# Reading side-chain swaps in a minibinder for a peptidase A2 domain

The target is a peptidase A2 domain-containing protein from Candidatus Andersenbacteria, and the sequence used may be just one of its domains. The site is mostly a surface of β-strands with adjoining loops, which a 63-residue minibinder meets chiefly through two helices. Every structure and binding effect described here is a computational prediction, not a measurement.

Target sequence: MVKGELEDNRPYITIPIRWGGRVQDIPALIDTGFDGDVRVSHEEAKYLNLITEHVQVLEFADGSAKDVPGSIGYSEFNGVVNLVNITILDGGATIGMGFLKKFNAILTINLKQKSVTIS

Starting binder: MRVRIRFDDGSVISADSLQILFDVWDDLSQADFYKFVDFLDEKFANGEPNIIDVGNVTIEFED

Computed backbone of the complex, before any changes:
């Protein structure tokens, strides 16, 4: 079980993203509206020396879409390590439904107790 | 970067994309996965090694 936190009623969790012997612990918004695994900024991608090999289409809430760089890395969660798809777009780090699925996670947000947990 | 993956049955897949690694991920045990992660760390930090035997596959990186 990993504990997150609520900031302005938005759920955050810190996750490690690793590549090429570099690691960065990234506070990430948990966004169930994001179908991918992980989104990081260009600055975070540069630090991790991510290899950008392909383009992903990212759809925004206003219905528009944008081609953005994609990469891979790995993350560790609940004692399990997996490859993750990384979308590179500025605006704050995010984990999505793909991340939760890869780690077989149960997300619990309790606004009464002001808690966020992933197990 | 070109990645080639050879399976026990002699079949080979290859691509110019690291995305091909997702094709073998679910077949690895957790122990094999840690071995593969250690390999990836060395490869992409130092430029080598370029070939690993892990689980039932051989994975080779080129360029």
């Amino acid at each position: 079980m990993v504990k997150g936190e609520l900031e302005d009623n938005r759920p955050y969790i810190t996750i490690p993203i690793r590549w090429g012997g570099r690691v960065q612990d990234i506070p990430a918004l948990i966004d169930t509206g994001f179908d991918g695994d992980v989104r990081v900024s260009h600055e975070e991608a540069k630090y991790l020396n991510l290899i950008t090999e392909h383009v992903q289409v990212l759809e925004f809430a206003d219905g528009s879409a944008k081609d953005v760089p994609g990469s891979i890395g790995y993350s560790e969660f609940n004692g399990v390590v997996n490859l993750v798809n990384i979308t590179i777009l500025d605006g704050g780090a995010t984990i999505g439904m793909g991340f939760l699925k890869k780690f077989n996670a149960i997300l619990t947000i309790n606004l009464k107790q002001k808690s966020v947990t992933i197990s | 970067m070109r990645v080639r993956i050879r399976f026990d049955d002699g079949s080979v897949i290859s691509a110019d994309s690291l995305q091909i690694l997702f094709d073998v991920w679910d077949d690895l045990s957790q122990a094999d996965f840690y071995k593969f992660v250690d390999f990836l760390d060395e490869k992409f930090a130092n430029g080598e090694p370029n070939i690993i035997d892990v689980g039932n596959v051989t994975i080779e990186f080129e360029d």

Each variant is compared with its parent, the best design up to that point. All swaps are in the binder.

## L18S

In which direction does L18S shift predicted affinity?

Result: Downward. At the start of the first helix, binder L18 packs against target W19, I51, E53 and I72. Serine keeps the backbone hydrogen bond to E53 and adds another bond to it, but packs only against I72. The new polar contact apparently cannot replace a leucine filling this largely hydrophobic patch.

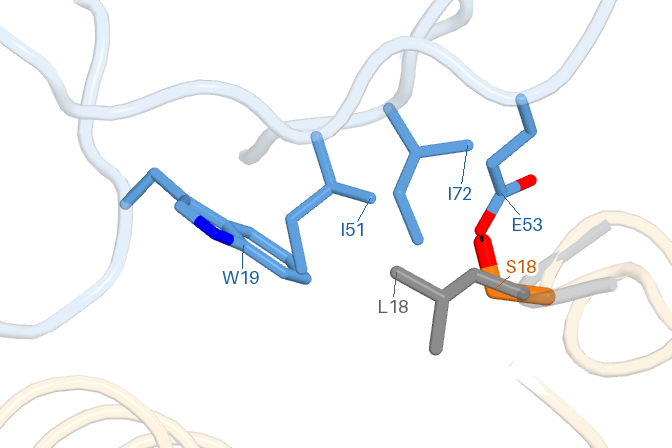
L18S beside target W19, I51, E53 and I72, with the old side chain gray, the new one orange and target residues blue. These views use one predicted model apiece and draw its polar contacts as dashes; only those that persist from model to model count as bonds in the text.

## Q19S/F22S

Would the Q19S/F22S variant be expected to bind less well than the parent?

Result: Yes, less well. In the first helix, binder Q19 rests on target H54 and hydrogen-bonds to N85, while binder F22 covers target I72, L83, V84 and N85. The serines hardly reach the surface. Losing the ring's broad nonpolar contact is a plausible cause, though the two swaps are not separated.

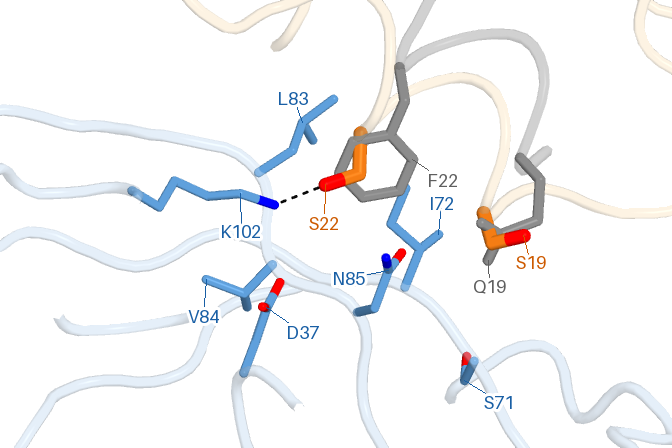
Q19S/F22S with target residues including I72, L83, V84 and N85.

## D16Y/D41E

Does D16Y/D41E loosen the binder's modelled hold on the target?

Result: Yes, the hold is reduced. Binder D16, in a loop, only grazes target E53, and tyrosine finds no lasting contact. In the second helix, binder D41 forms a salt bridge with target R18 and hydrogen bonds with Y74 and the G21 backbone. Glutamate merely lies against target G20. Its extra methylene may misplace the charge, though D16Y could also contribute.

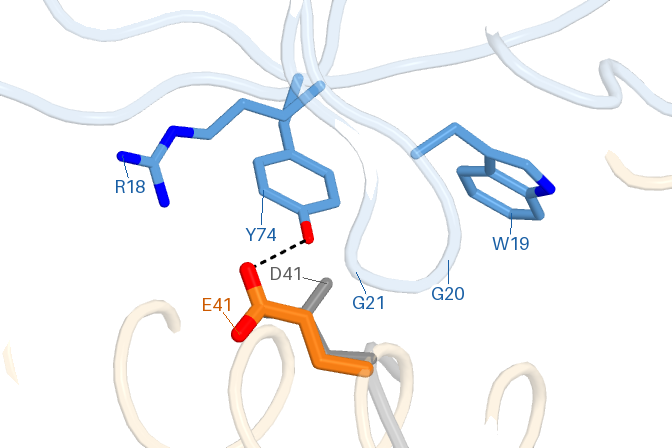
D41E with target R18, W19, G20, G21 and Y74.

## Q30T/L40A

Which way does Q30T/L40A move computed affinity?

Result: Neither way; affinity is likely about the same. In the second helix, binder Q30 brushes target V80 and V81, a contact threonine gives up. Alanine loses most of binder L40's packing on target Y74, but binder F36 now meets that ring and may compensate. Neither original side chain seems essential.

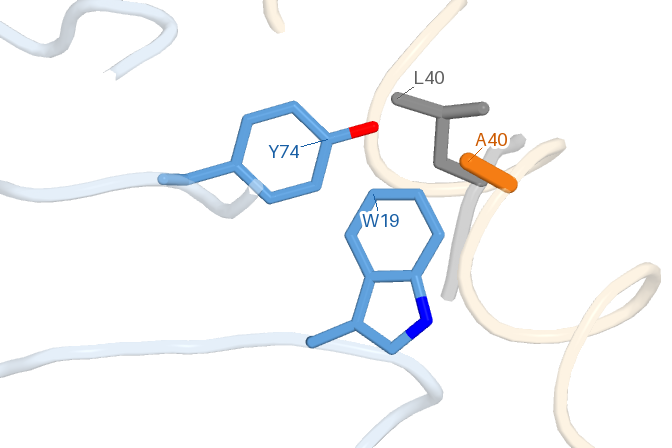
L40A with target W19 and Y74.

## V3I

Is the V3I variant predicted to bind less well than the parent?

Result: No, it is predicted to bind better, and it becomes the parent. Position 3 lies in the binder's first strand, where neither valine nor isoleucine has a steady target contact. Elsewhere, binder Q30 gains a hydrogen bond to the target V81 backbone. The larger side chain might adjust the binder's own packing, but the contacts offer no direct explanation.

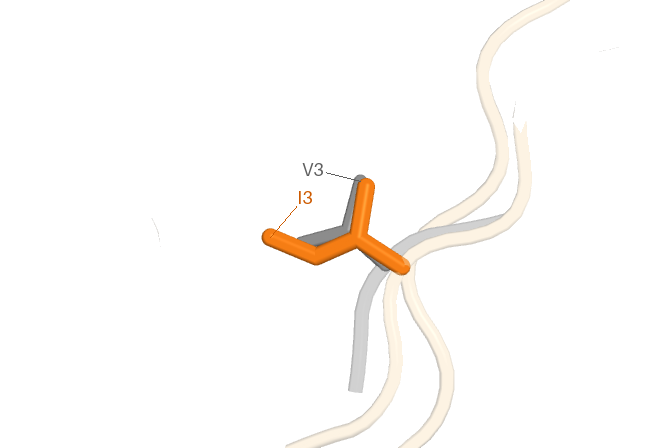
V3I, with no target residue near enough to be drawn.

## Q30Y/F44W

Does Q30Y/F44W weaken the predicted grip on the target?

Result: Yes, greatly, and no reliable bound arrangement emerges. In the parent, binder Q30 touches target V80 and bonds to the V81 backbone, while binder F44, farther along the second helix, packs on target W19 and I51. Both swaps add bulk, so crowding is possible, but there are no trustworthy new contacts to confirm it.

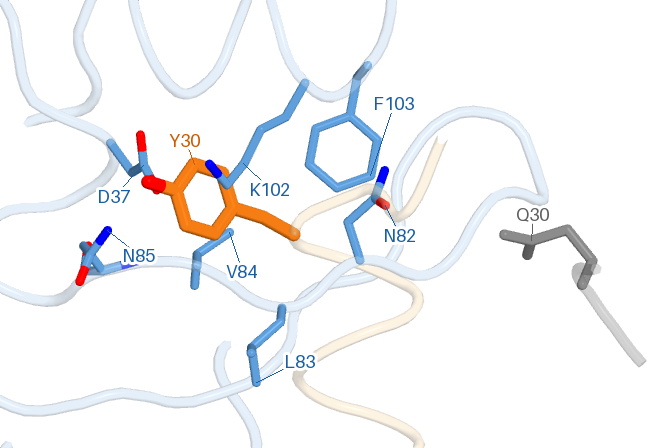
Q30Y, with the variant laid onto the earlier design's pose, and target residues including N82, L83, V84 and N85.

## F22K/D41P

Predict how F22K/D41P shifts affinity for the target.

Result: Sharply downward, with the modelled placement of the binder left uncertain. Lysine puts a charge where binder F22 covered the nonpolar patch around target I72 and L83. Proline removes the carboxylate of binder D41 beside target G20 and G21, and it tends to disrupt helices. Either swap could be responsible.

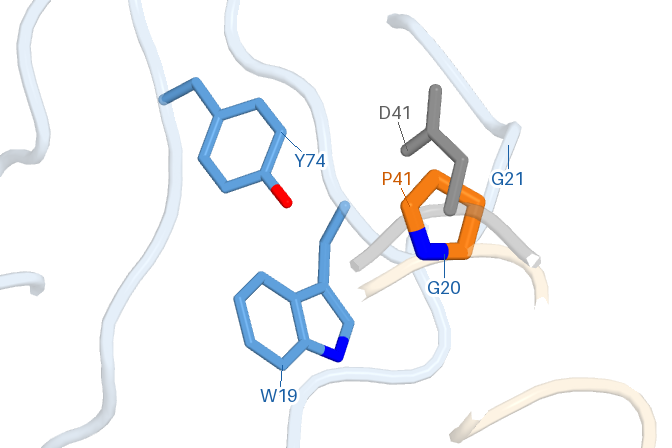
D41P with target W19, G20, G21 and Y74.

## F33Y/D41Y

Would F33Y/D41Y be expected to bind more weakly than the parent?

Result: Yes, more weakly. In the second helix, binder F33 packs on target V81 and N82, and tyrosine retains only V81. Binder Y41 still lies against target G20 and G21 but lacks aspartate's hydrogen bond to the G21 backbone. Binder Q30 also loses its bond to target V81. These lost bonds may matter, though neither swap is tested alone.

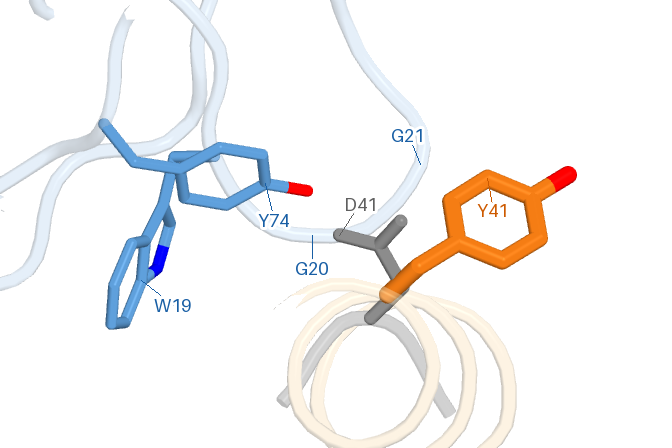
D41Y with target W19, G20, G21 and Y74.

## F33K/Y34Q

Does F33K/Y34Q reduce how firmly the binder is predicted to hold on?

Result: No, the hold becomes firmer, and both swaps pass into the new parent. Binder F33 and Y34 both packed on target V81, which their flexible, polar replacements only skim. Binder Q30 loses its contacts with target V80 and V81, while binder D41 gains packing on target Y74. The second helix may settle differently, but with so much contact lost, the improvement is not well explained.

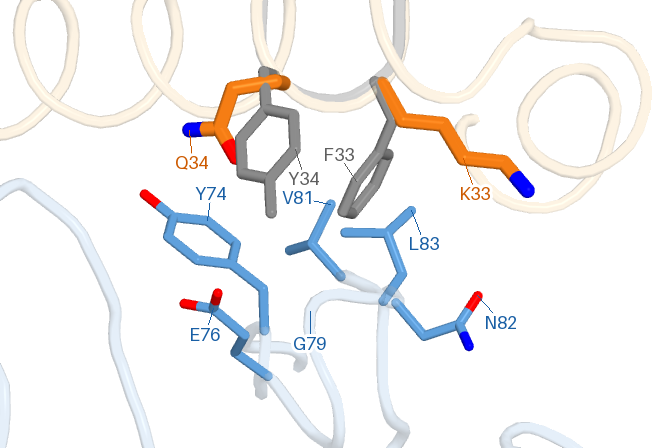
F33K/Y34Q with target residues including Y74, E76, V81 and N82.

## F44M

In which direction does F44M push computed affinity?

Result: Downward. Binder F44 spans target W19 and I51. Methionine keeps W19 but trades I51 for G20, and binder D41 stops packing on target Y74, although it gains a bond to the G20 backbone. Both side chains are hydrophobic, so the shape of the phenyl ring probably matters.

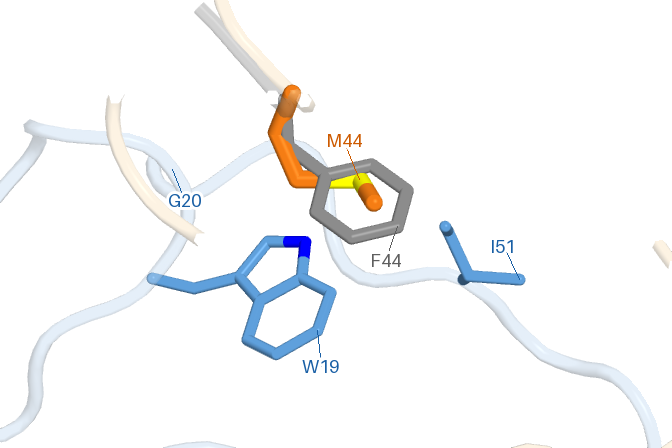
F44M with target W19, G20 and I51.

## S17R/D41V

Is S17R/D41V predicted to bind less well than the parent?

Result: Yes, far less well. Binder S17, in the loop before the first helix, hydrogen-bonds to target E53, whereas arginine only leans against it despite their opposite charges. Valine at binder position 41 still packs on target G20 and Y74, but cannot form aspartate's salt bridge to R18 or its hydrogen bonds to G21 and Y74. Stripping polar contacts from both places probably accounts for the drop.

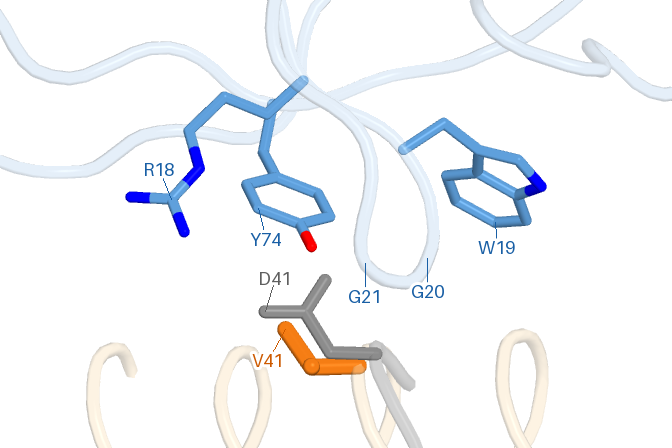
D41V with target R18, W19, G20, G21 and Y74.

## L21N/F22V

Does L21N/F22V loosen the computed hold on the target?

Result: Yes, severely, and the binder has no dependable docked position. In the first helix, binder L21 only grazes target I72 and L83, but it may support the binder's own fold. Valine is nonpolar, yet probably too short to cover the surface from target I72 to N85 as binder F22 does. The variant cannot show which swap matters more.

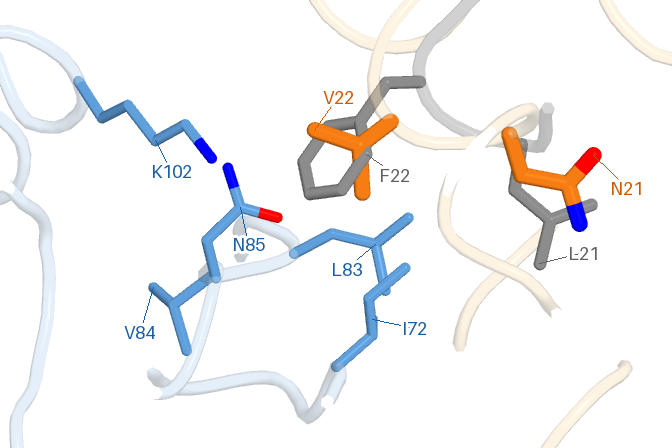
L21N/F22V with target I72, L83, V84, N85 and K102.

## L40K

Which way does L40K shift predicted affinity?

Result: Downward. Binder L40 packs on target Y74, whereas lysine lies against target W19. Its neighbor, binder D41, loses its packing on target G20 and G21 and its hydrogen bond to Y74, and new contacts from binder W25 and Q30 do not make up the difference. Since alanine was tolerated in Q30T/L40A, the likelier problem is a long, charged side chain disturbing D41.

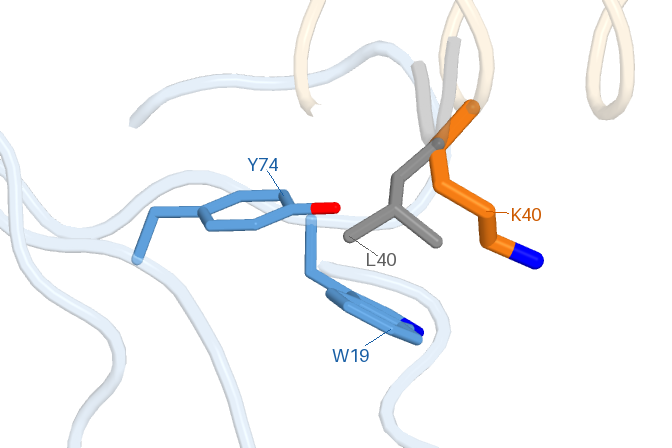
L40K with target W19 and Y74.

## Q19M/F36L

Would Q19M/F36L be expected to bind less well than the parent?

Result: No, about as well, so the parent stays. Methionine keeps binder Q19's packing on target H54 but drops the hydrogen bond to N85. At position 36 in the second helix, neither side chain touches the target steadily. The N85 bond seems dispensable, although new bonds from binder Q30 and D41 to the target backbone may mask a cost.

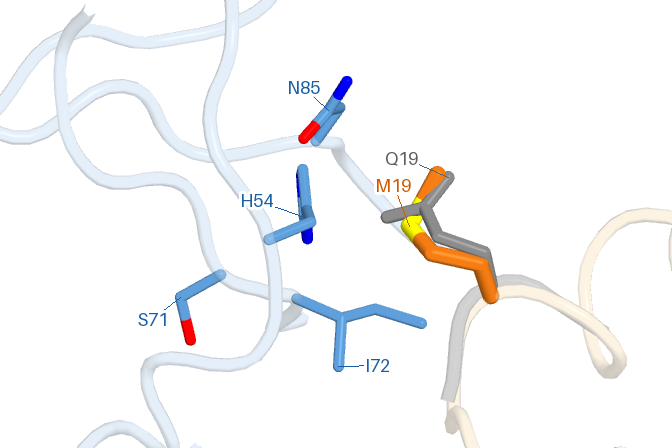
Q19M with target H54, S71, I72 and N85.

## A15S/Q34Y

Does A15S/Q34Y reduce the binder's predicted hold?

Result: No, the hold strengthens, and this variant becomes the parent. Position 15, in the binder's second strand, has no steady target contact before or after. Binder Q34 only skimmed target V81, whereas the restored tyrosine packs on V81 and E76 and hydrogen-bonds to E76. Binder D41 bonds to the target G20 backbone but loses its salt bridge to R18, and binder L40 leaves target Y74. The tyrosine offers the more visible explanation, but a contribution from A15S cannot be excluded.

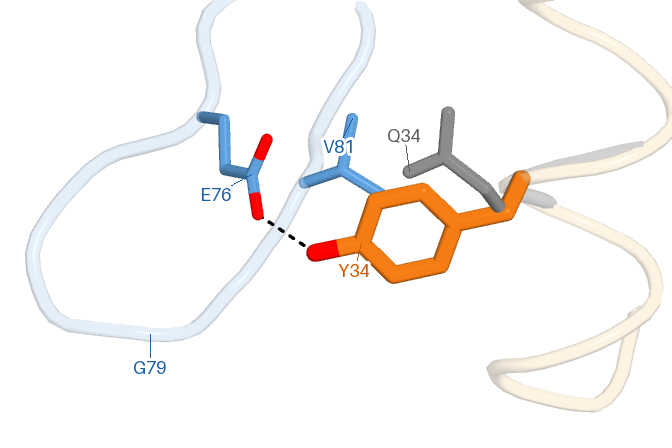
Q34Y with target E76, G79 and V81.

## S17Q/V37L

Predict the direction in which S17Q/V37L moves affinity.

Result: Neither direction; affinity is likely little changed, and the parent is kept. Glutamine replaces binder S17's hydrogen bond to target E53 with simple packing. In the second helix, leucine meets target Y74 and V81 just as binder V37 does. Both positions appear to allow some latitude, unless the two effects cancel.

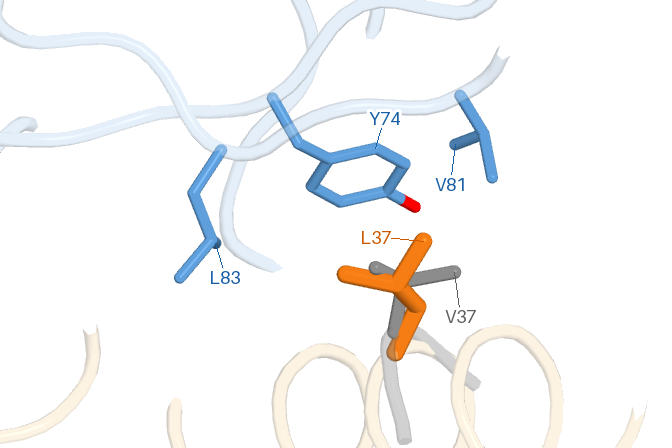
V37L with target Y74, V81 and L83.

## S17V/L18H

Is the S17V/L18H variant predicted to bind less well than the parent?

Result: Yes, much less well. Valine loses binder S17's hydrogen bond to target E53. Histidine packs on target S71 and I72, giving up binder L18's contacts with W19 and I51 and its backbone bond to E53. Given that L18S alone hurt and S17Q/V37L did not, removing the leucine is the stronger suspect.

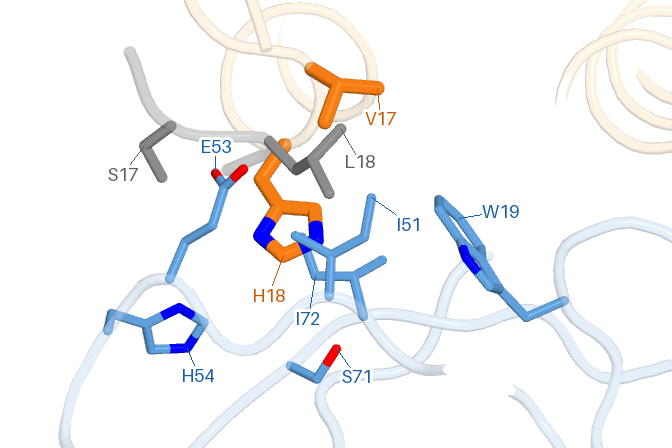
S17V/L18H with target residues including W19, I51, E53, S71 and I72.

## What this target wants from a binder

The best design overall is the A15S/Q34Y variant. It differs from the start by V3I/A15S/F33K, since position 34 has returned to tyrosine. It is predicted to bind far better than the starting binder, with a confidently modelled interface.

Final binder: MRIRIRFDDGSVISSDSLQILFDVWDDLSQADKYKFVDFLDEKFANGEPNIIDVGNVTIEFED

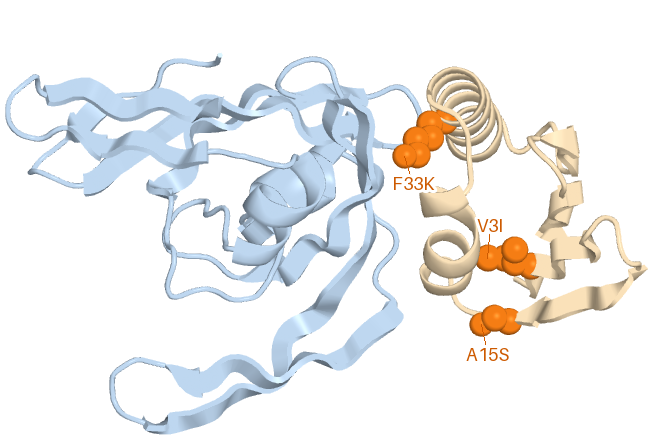
The final complex, with the target pale blue, the binder pale orange and side chains that differ from the start as orange spheres.

The predictions favor well-fitted hydrophobic side chains at binder L18 and F44, which share target W19 and I51, and an aromatic ring at binder F22 over target I72, L83 and V84. Swaps at 18 and 44 lower predicted affinity on their own, while the evidence for F22 comes from paired swaps. Binder W25 packs along target V81 to L83 and bonds to N82, but is never varied.

On the second helix, the predictions favor aspartate at binder 41, whose short side chain bonds to target Y74 and the G20 and G21 backbone. Every variant replacing it fares worse, though each carries a second swap. The best design also has tyrosine at binder 34 reaching target E76 and V81, an aliphatic side chain at 37 against Y74 and V81, and lysine in place of the ring at 33. Binder positions 17 and 19 appear more forgiving, and the retained swaps at 3 and 15 lie off the interface.

The predictions argue against small or polar replacements at binder 18 and 22, methionine at 44, lysine at 40, the bulky pair Q30Y/F44W, and giving up the aspartate at 41.